Tuning a nanobody against a helix-turn-helix regulator

The target is a helix-turn-helix transcriptional regulator from Chloroflexota, possibly one domain of it: MMTDYDDLTLYFKALAHPARLQILDMLRRGEVCVCHIETALRKRQPYVSQQLMLLREAGLVESRKEGLQVYYRLADTRIADILEATCGSLSHSEHKPLKDCPCPVCTAESVSA

The starting binder is this nanobody: QVQLQESGGGLVQAGGSLRLSCAASGSIDISYLAGWYRQAPGKQRELVAVIADFLTYLADSVKGRFTISRDNAKNTVYLQMDSLRPEDTAVYYCNAFEDEDDGEPYWGQGTQVTVSS

Predicted structure:
Amino acid sequence: MMTDYDDLTLYFKALAHPARLQILDMLRRGEVCVCHIETALRKRQPYVSQQLMLLREAGLVESRKEGLQVYYRLADTRIADILEATCGSLSHSEHKPLKDCPCPVCTAESVSA
Amino acid sequence: QVQLQESGGGLVQAGGSLRLSCAASGSIDISYLAGWYRQAPGKQRELVAVIADFLTYLADSVKGRFTISRDNAKNTVYLQMDSLRPEDTAVYYCNAFEDEDDGEPYWGQGTQVTVSS
């Protein structure tokens, strides 16, 4: 069903939500841990986890576990193109560190500064 | 007033089926975002299924055996569990969010599912 219009409709329905669009837009810069997503969206873990699972079921993201952290990345090359066309090109190639985020990206920036 | 109430748990032989219900009462609208979690003794709580609008998710460990659905007229979310295995033994919890601005979900009290071999 991946190429029929019913499948395509489900694909766009998975995109049609502010929190899911924010997650996907964030992931254009590379993978991040769940804690970074929680911090950026200012949402609690159950909300973020449930949104991420809907995105994964739609084939838009995939995850990997490393130690106690779970990382997410874009899984579908089409979504990066859609976001570039609608949200514009990335102004930065790397994730911005977030205040009070314990993820390796945010703590590495704090330590090296 | 009880806000979310799970029911339908019990003891069942391996290969059997159970249908769990998560009924919302009062003014709670269960249609925005709801999920099923389970917690086996000595393990962390894990997400099993999610339903939102026309989208669903099932964890890999239960895909093909479990189905999540919603009846908006009854304000109830269901988890149909088929081909049950002893590894599915756990307390099952549902949660629900009324909208994206709500910081905390509503949680049910849980219902025990025990699958004997």

The site on the target is mostly helical, running through L10, K13, A14, R20 and much of the stretch from P46 to E57, with H17, K43 and R44 in loops. The nanobody meets it with its three CDR loops and part of its framework. Numbering is sequential along each chain, with no antibody scheme applied.

Every structure and binding effect here is a computer prediction, with nothing measured. Each candidate makes replacements in the template, the best nanobody so far, and is compared with it.

What does N95->H + G103->L do in CDR3? N95 hydrogen-bonds to the target's Q50, while G103 grazes its R44. Computed binding drops sharply, and no reliable pose emerges. Histidine may fit poorly where asparagine meets Q50, but the leucine could also be responsible.

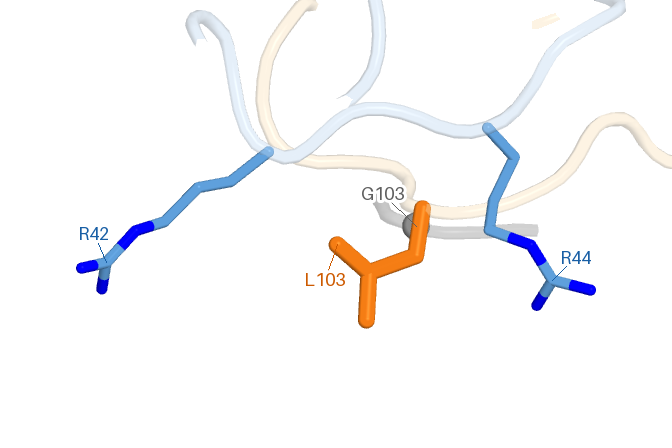
G103->L laid onto the earlier pose near target R42 and R44, with the old side chain gray, the new one orange and target residues blue. In every panel, a dashed line is a polar contact in that particular model; the description keeps to bonds found in a majority of the models.

How does A52->I fare in CDR2, where alanine only brushes the target's L54? Computed binding goes far down, and the complex cannot be modelled with confidence. A branched side chain probably needs more room than this spot offers.

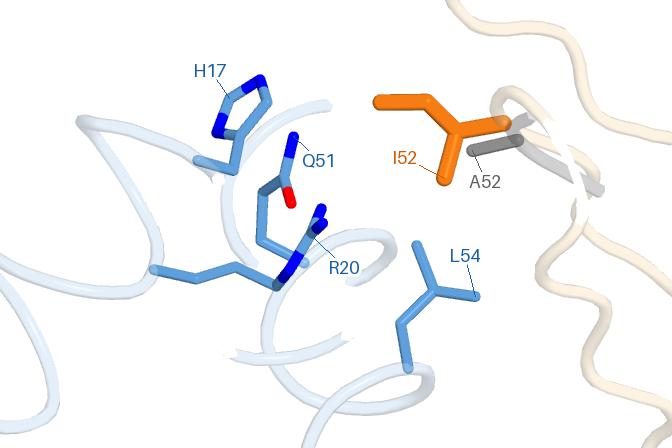
A52->I with target H17, R20, Q51 and L54.

What about F97->Y, which adds a hydroxyl to a CDR3 ring lying against the target's P46 and Y47? Computed binding goes down. The tyrosine still rests on Y47 and hydrogen-bonds to its backbone, but loses P46. The new bond apparently does not repay the lost nonpolar packing.

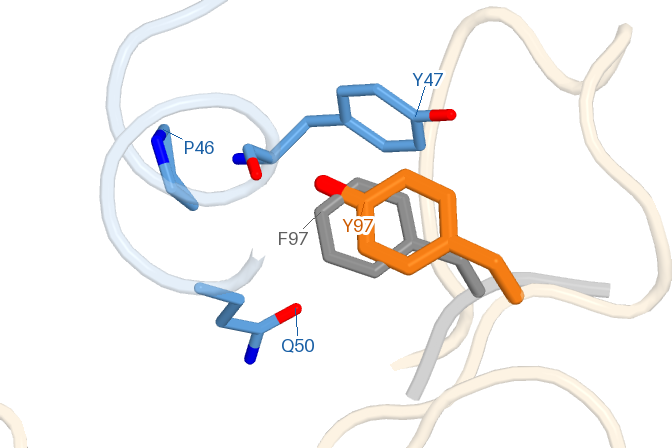
F97->Y with target P46, Y47 and Q50.

And F97->V + E104->D? Besides replacing that ring, this shortens the CDR3 glutamate that forms a salt bridge with the target's R44. Computed binding falls steeply, leaving no dependable pose. Valine may cover too little of the target's P46 and Y47, though aspartate's shorter reach could contribute.

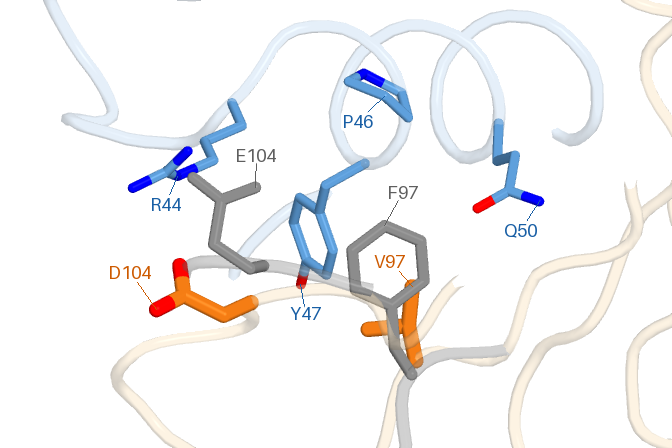
F97->V + E104->D with target R44, P46, Y47 and Q50.

How does L55->V + G103->Y turn out? In CDR2, L55 rests on the target's A14, and G103 skims its R44. The result is lower computed binding. Valine contacts the target's L54 and E57 instead, the binder's F54 takes up A14, and the tyrosine hardly engages. CDR2 may be settling into a poorer fit, but the two replacements cannot be separated.

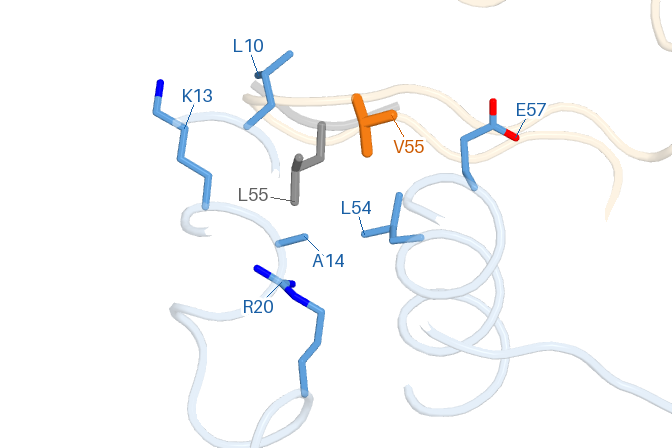
L55->V with target L10, K13, A14, R20, L54 and E57.

What happens with Y57->F + L58->D in CDR2? Y57 lies across the target's M53 and E57, whereas L58 has no lasting contact. Computed binding goes down heavily, with no trustworthy pose. The missing hydroxyl could matter, as could a new negative charge close to the target's acidic patch at E57.

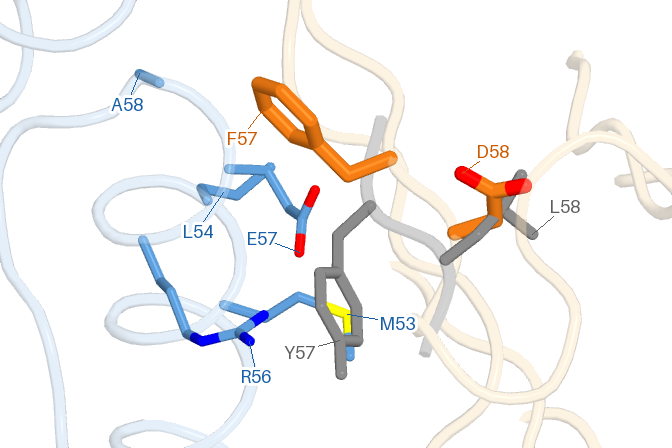
Y57->F + L58->D with target M53, L54, R56, E57 and A58.

What comes of moving a CDR3 charge with E100->S + G103->D? E100 has a backbone hydrogen bond to the target's K43, and G103 sits at the edge of its R44. Computed binding holds about level. Serine lets that bond go, but the binder's D101 makes one to K43. The new aspartate lies against the target's K43, R44 and Y47 and bonds to the R44 backbone. The loop seems to trade one arrangement for an equivalent one.

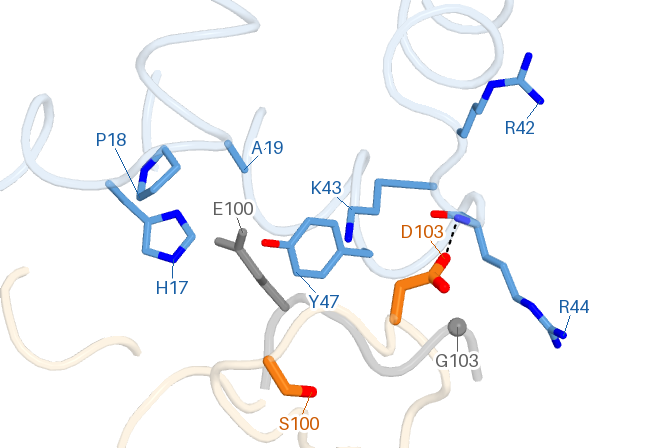
E100->S + G103->D with target residues including K43, R44 and Y47.

Does S31->I matter, at a CDR1 position with no consistent target contact? Computed binding goes up, and this candidate becomes the template. Isoleucine makes no steady contact either, and the backbone bond from the binder's E100 to the target's K43 disappears. The contacts do not explain the gain, though an effect on CDR1's shape is possible.

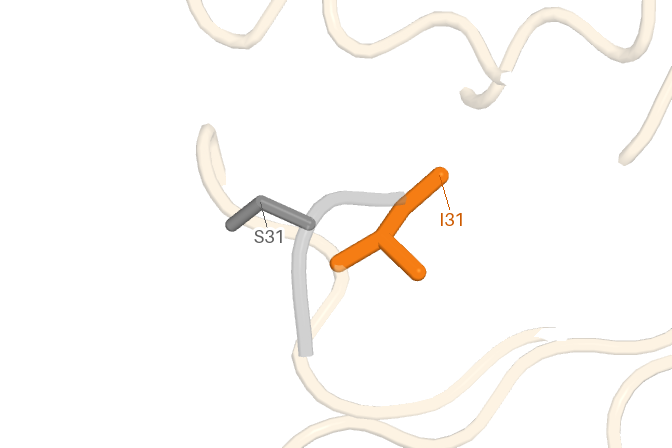
S31->I, with no target residue close enough to draw.

What does L33->H do to a CDR1 residue nestled against the target's Y47, Q50 and Q51? Computed binding declines. Histidine keeps Y47 and Q51 and hydrogen-bonds to Q50, but the binder's Y32 loses the target's H17, and its Y37 stops packing against Q50. A flat, polar ring seems to unsettle neighbours that leucine accommodates.

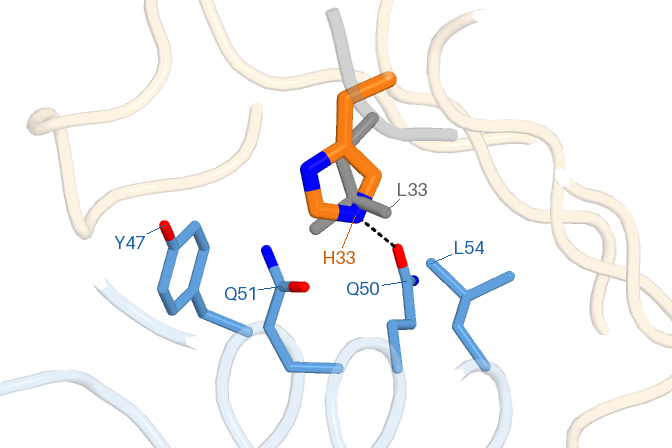
L33->H with target Y47, Q50, Q51 and L54.

How about F54->E + D99->E? In CDR2, F54 leans on the target's K13, and in CDR3, D99 just reaches its H17. Computed binding rises, so both replacements join S31->I in the template. The binder's E54 keeps the packing against K13 and adds a salt bridge, while E99 has no stable contact. Pairing an acid with the lysine is the likelier explanation, although neither replacement is tested alone.

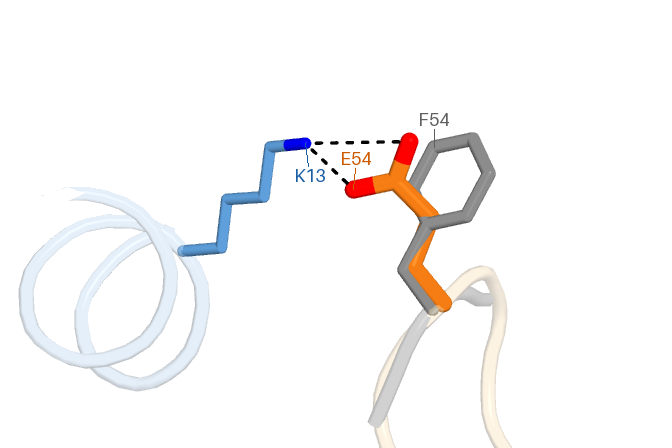
F54->E with target K13.

What does G103->D do by itself, where glycine lightly touches the target's K43 and R44? Computed binding is essentially unchanged. The aspartate only skims the target's R42, K43 and R44, while the binder's D102 picks up packing and a hydrogen bond with the target's Y47. With several acids already in this loop, another may add little.

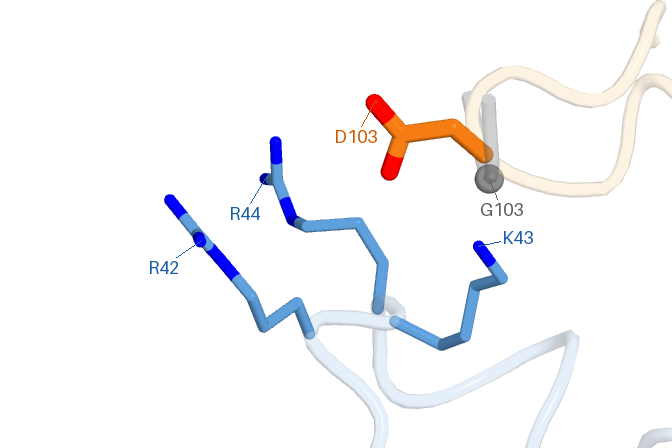
G103->D with target R42, K43 and R44.

Does I28->T make a difference at another CDR1 position without a steady partner? Computed binding stays much the same. Threonine also stays clear of the target, which probably explains why a more polar side chain is tolerated.

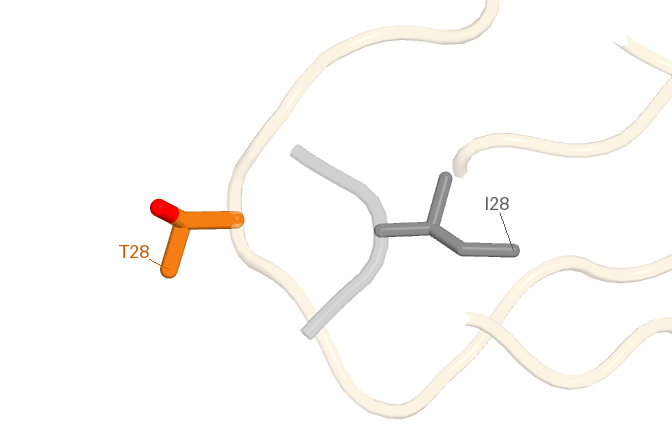
I28->T, with the old binder laid onto the new pose and no target residue close enough to draw.

What follows from G35->L + T56->I? G35 in CDR1 grazes the target's Q50, and T56 in CDR2 brushes its L54 and E57. Computed binding plunges, and no convincing pose is found. Leucine may crowd the space around Q50, but the isoleucine cannot be ruled out.

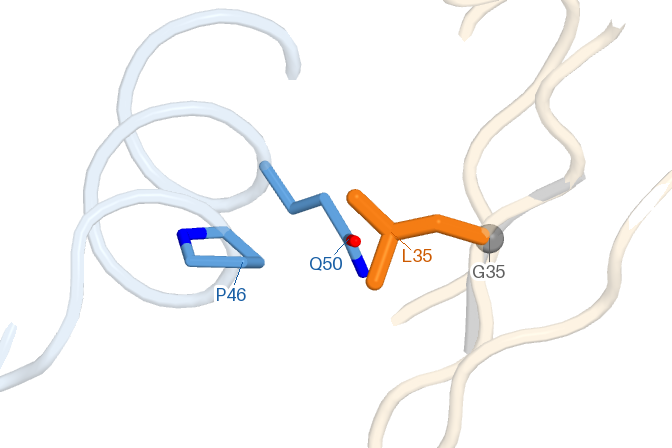
G35->L laid onto the earlier pose near target P46 and Q50.

How does Y57->Q + G103->P compare? Y57 covers the target's M53 and E57, and G103 lies at the fringe of its K43 and R44. Computed binding goes down by a wide margin. Glutamine still reaches M53 and E57, and proline grazes R44, so the contacts say little about why. The aromatic surface may be missed, or proline may constrain CDR3 awkwardly.

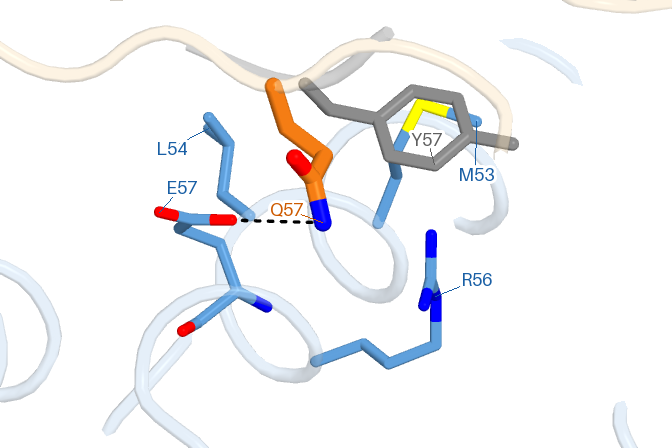
Y57->Q with target M53, L54, R56 and E57.

What does G35->N do, putting an amide where glycine only just meets the target's Q50? Computed binding suffers a large drop. Asparagine hydrogen-bonds to Q50, but the binder's Y37 and L47 stop packing against that glutamine, and its L33 loses the target's Q51. The added side chain appears to take up space that the surrounding fit depends on.

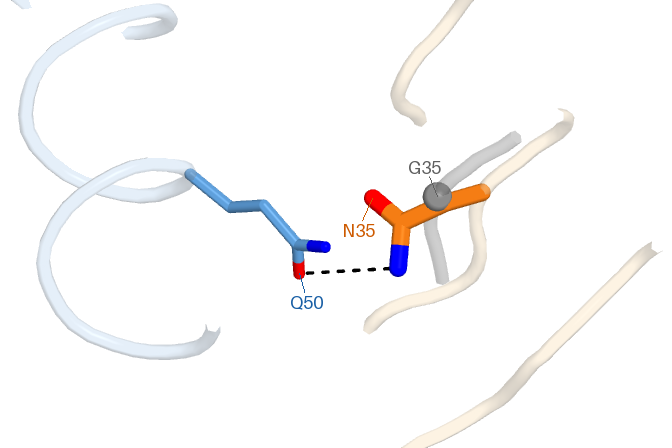
G35->N with target Q50.

And G35->F, an aromatic ring at the same spot beside the target's Q50? Computed binding again falls a long way, this time without a credible pose. Leucine, asparagine and phenylalanine differ in chemistry but all add bulk, suggesting that glycine's value is the room it leaves.

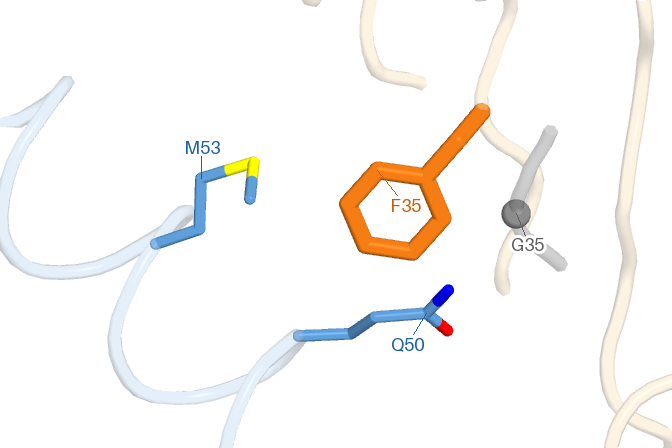
G35->F with target Q50 and M53.

What is the effect of Y32->N in CDR1? In the current template, this tyrosine rests on the target's H17 and hydrogen-bonds to its R20. Computed binding barely moves. Asparagine keeps neither interaction, so these contacts seem to contribute less than their appearance suggests.

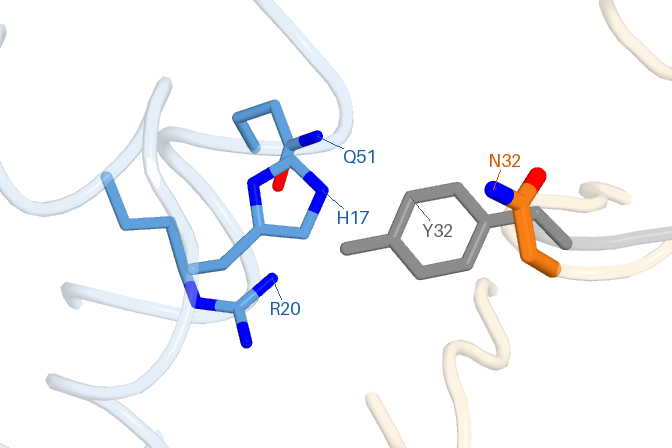
Y32->N with target H17, R20 and Q51.

What about G103->D + E104->A? G103 skims the target's K43 and R44, while E104 lies along R44 and forms a salt bridge with it. There is no real change in computed binding. Alanine gives up the bridge, and aspartate settles against the target's K43 and Y47, bonding to the R44 backbone. Either the bridge is dispensable or the aspartate makes up for it.

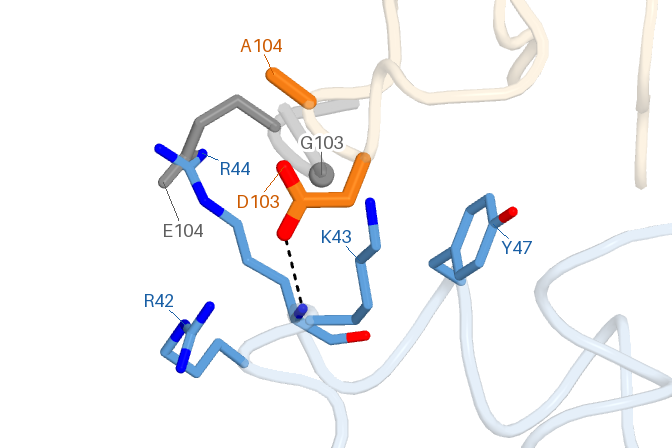
G103->D + E104->A with target R42, K43, R44 and Y47.

Does the longer acid in G103->E change anything, given glycine's light contact with the target's K43 and R44? Computed binding remains about where it was. Glutamate finds no steady partner, so being near basic residues is apparently not enough to form a useful pair.

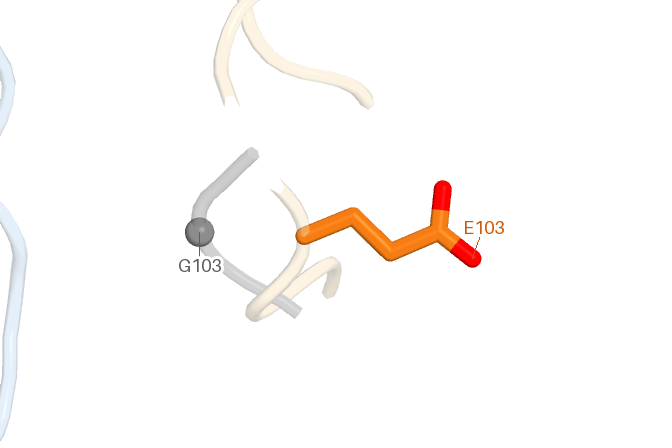
G103->E, with the old binder laid onto the new pose and no target residue close enough to draw.

The best design overall carries S31->I + F54->E + D99->E. Its computed binding is far above that of the starting nanobody, and its modelled interface is moderately confident.

Its sequence is: QVQLQESGGGLVQAGGSLRLSCAASGSIDIIYLAGWYRQAPGKQRELVAVIADELTYLADSVKGRFTISRDNAKNTVYLQMDSLRPEDTAVYYCNAFEEEDDGEPYWGQGTQVTVSS

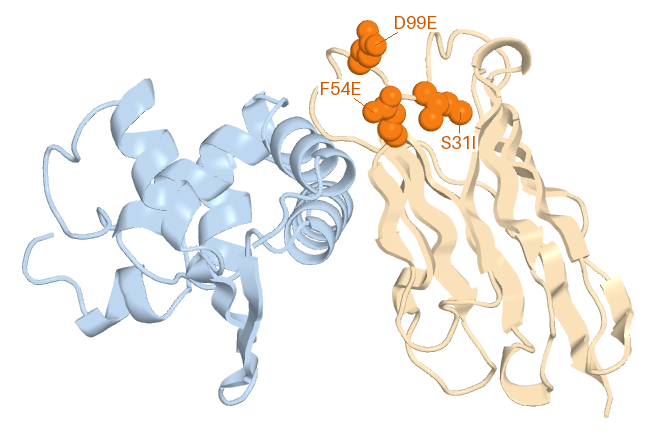
The final complex, with the target pale blue, the binder pale orange and side chains that differ from the start as orange spheres.

For this target, the predictions favor a close fit around the helix bearing Q50. The binder's L33, Y37, L47 and V50 pack around that glutamine, with Y37 and N95 supplying hydrogen bonds. Glycine at binder position 35 and alanine at 52 appear to leave necessary room, so added bulk is best avoided at both. Leucine is preferred to histidine at 33, and phenylalanine to tyrosine at 97, over the target's P46 and Y47. At 33, 35 and 97 alike, a new hydrogen bond that comes with lost packing lowers computed binding.

In CDR2, the predictions favor glutamate at 54 facing the target's K13, leucine at 55 on its A14, and tyrosine at 57 across its M53 and E57, though all three preferences come from paired replacements. Isoleucine at binder position 31 is favored for reasons the contacts do not reveal. Binder positions 28 and 32 accept smaller polar residues, and extra acid at 103, near the target's K43 and R44, brings no predicted gain.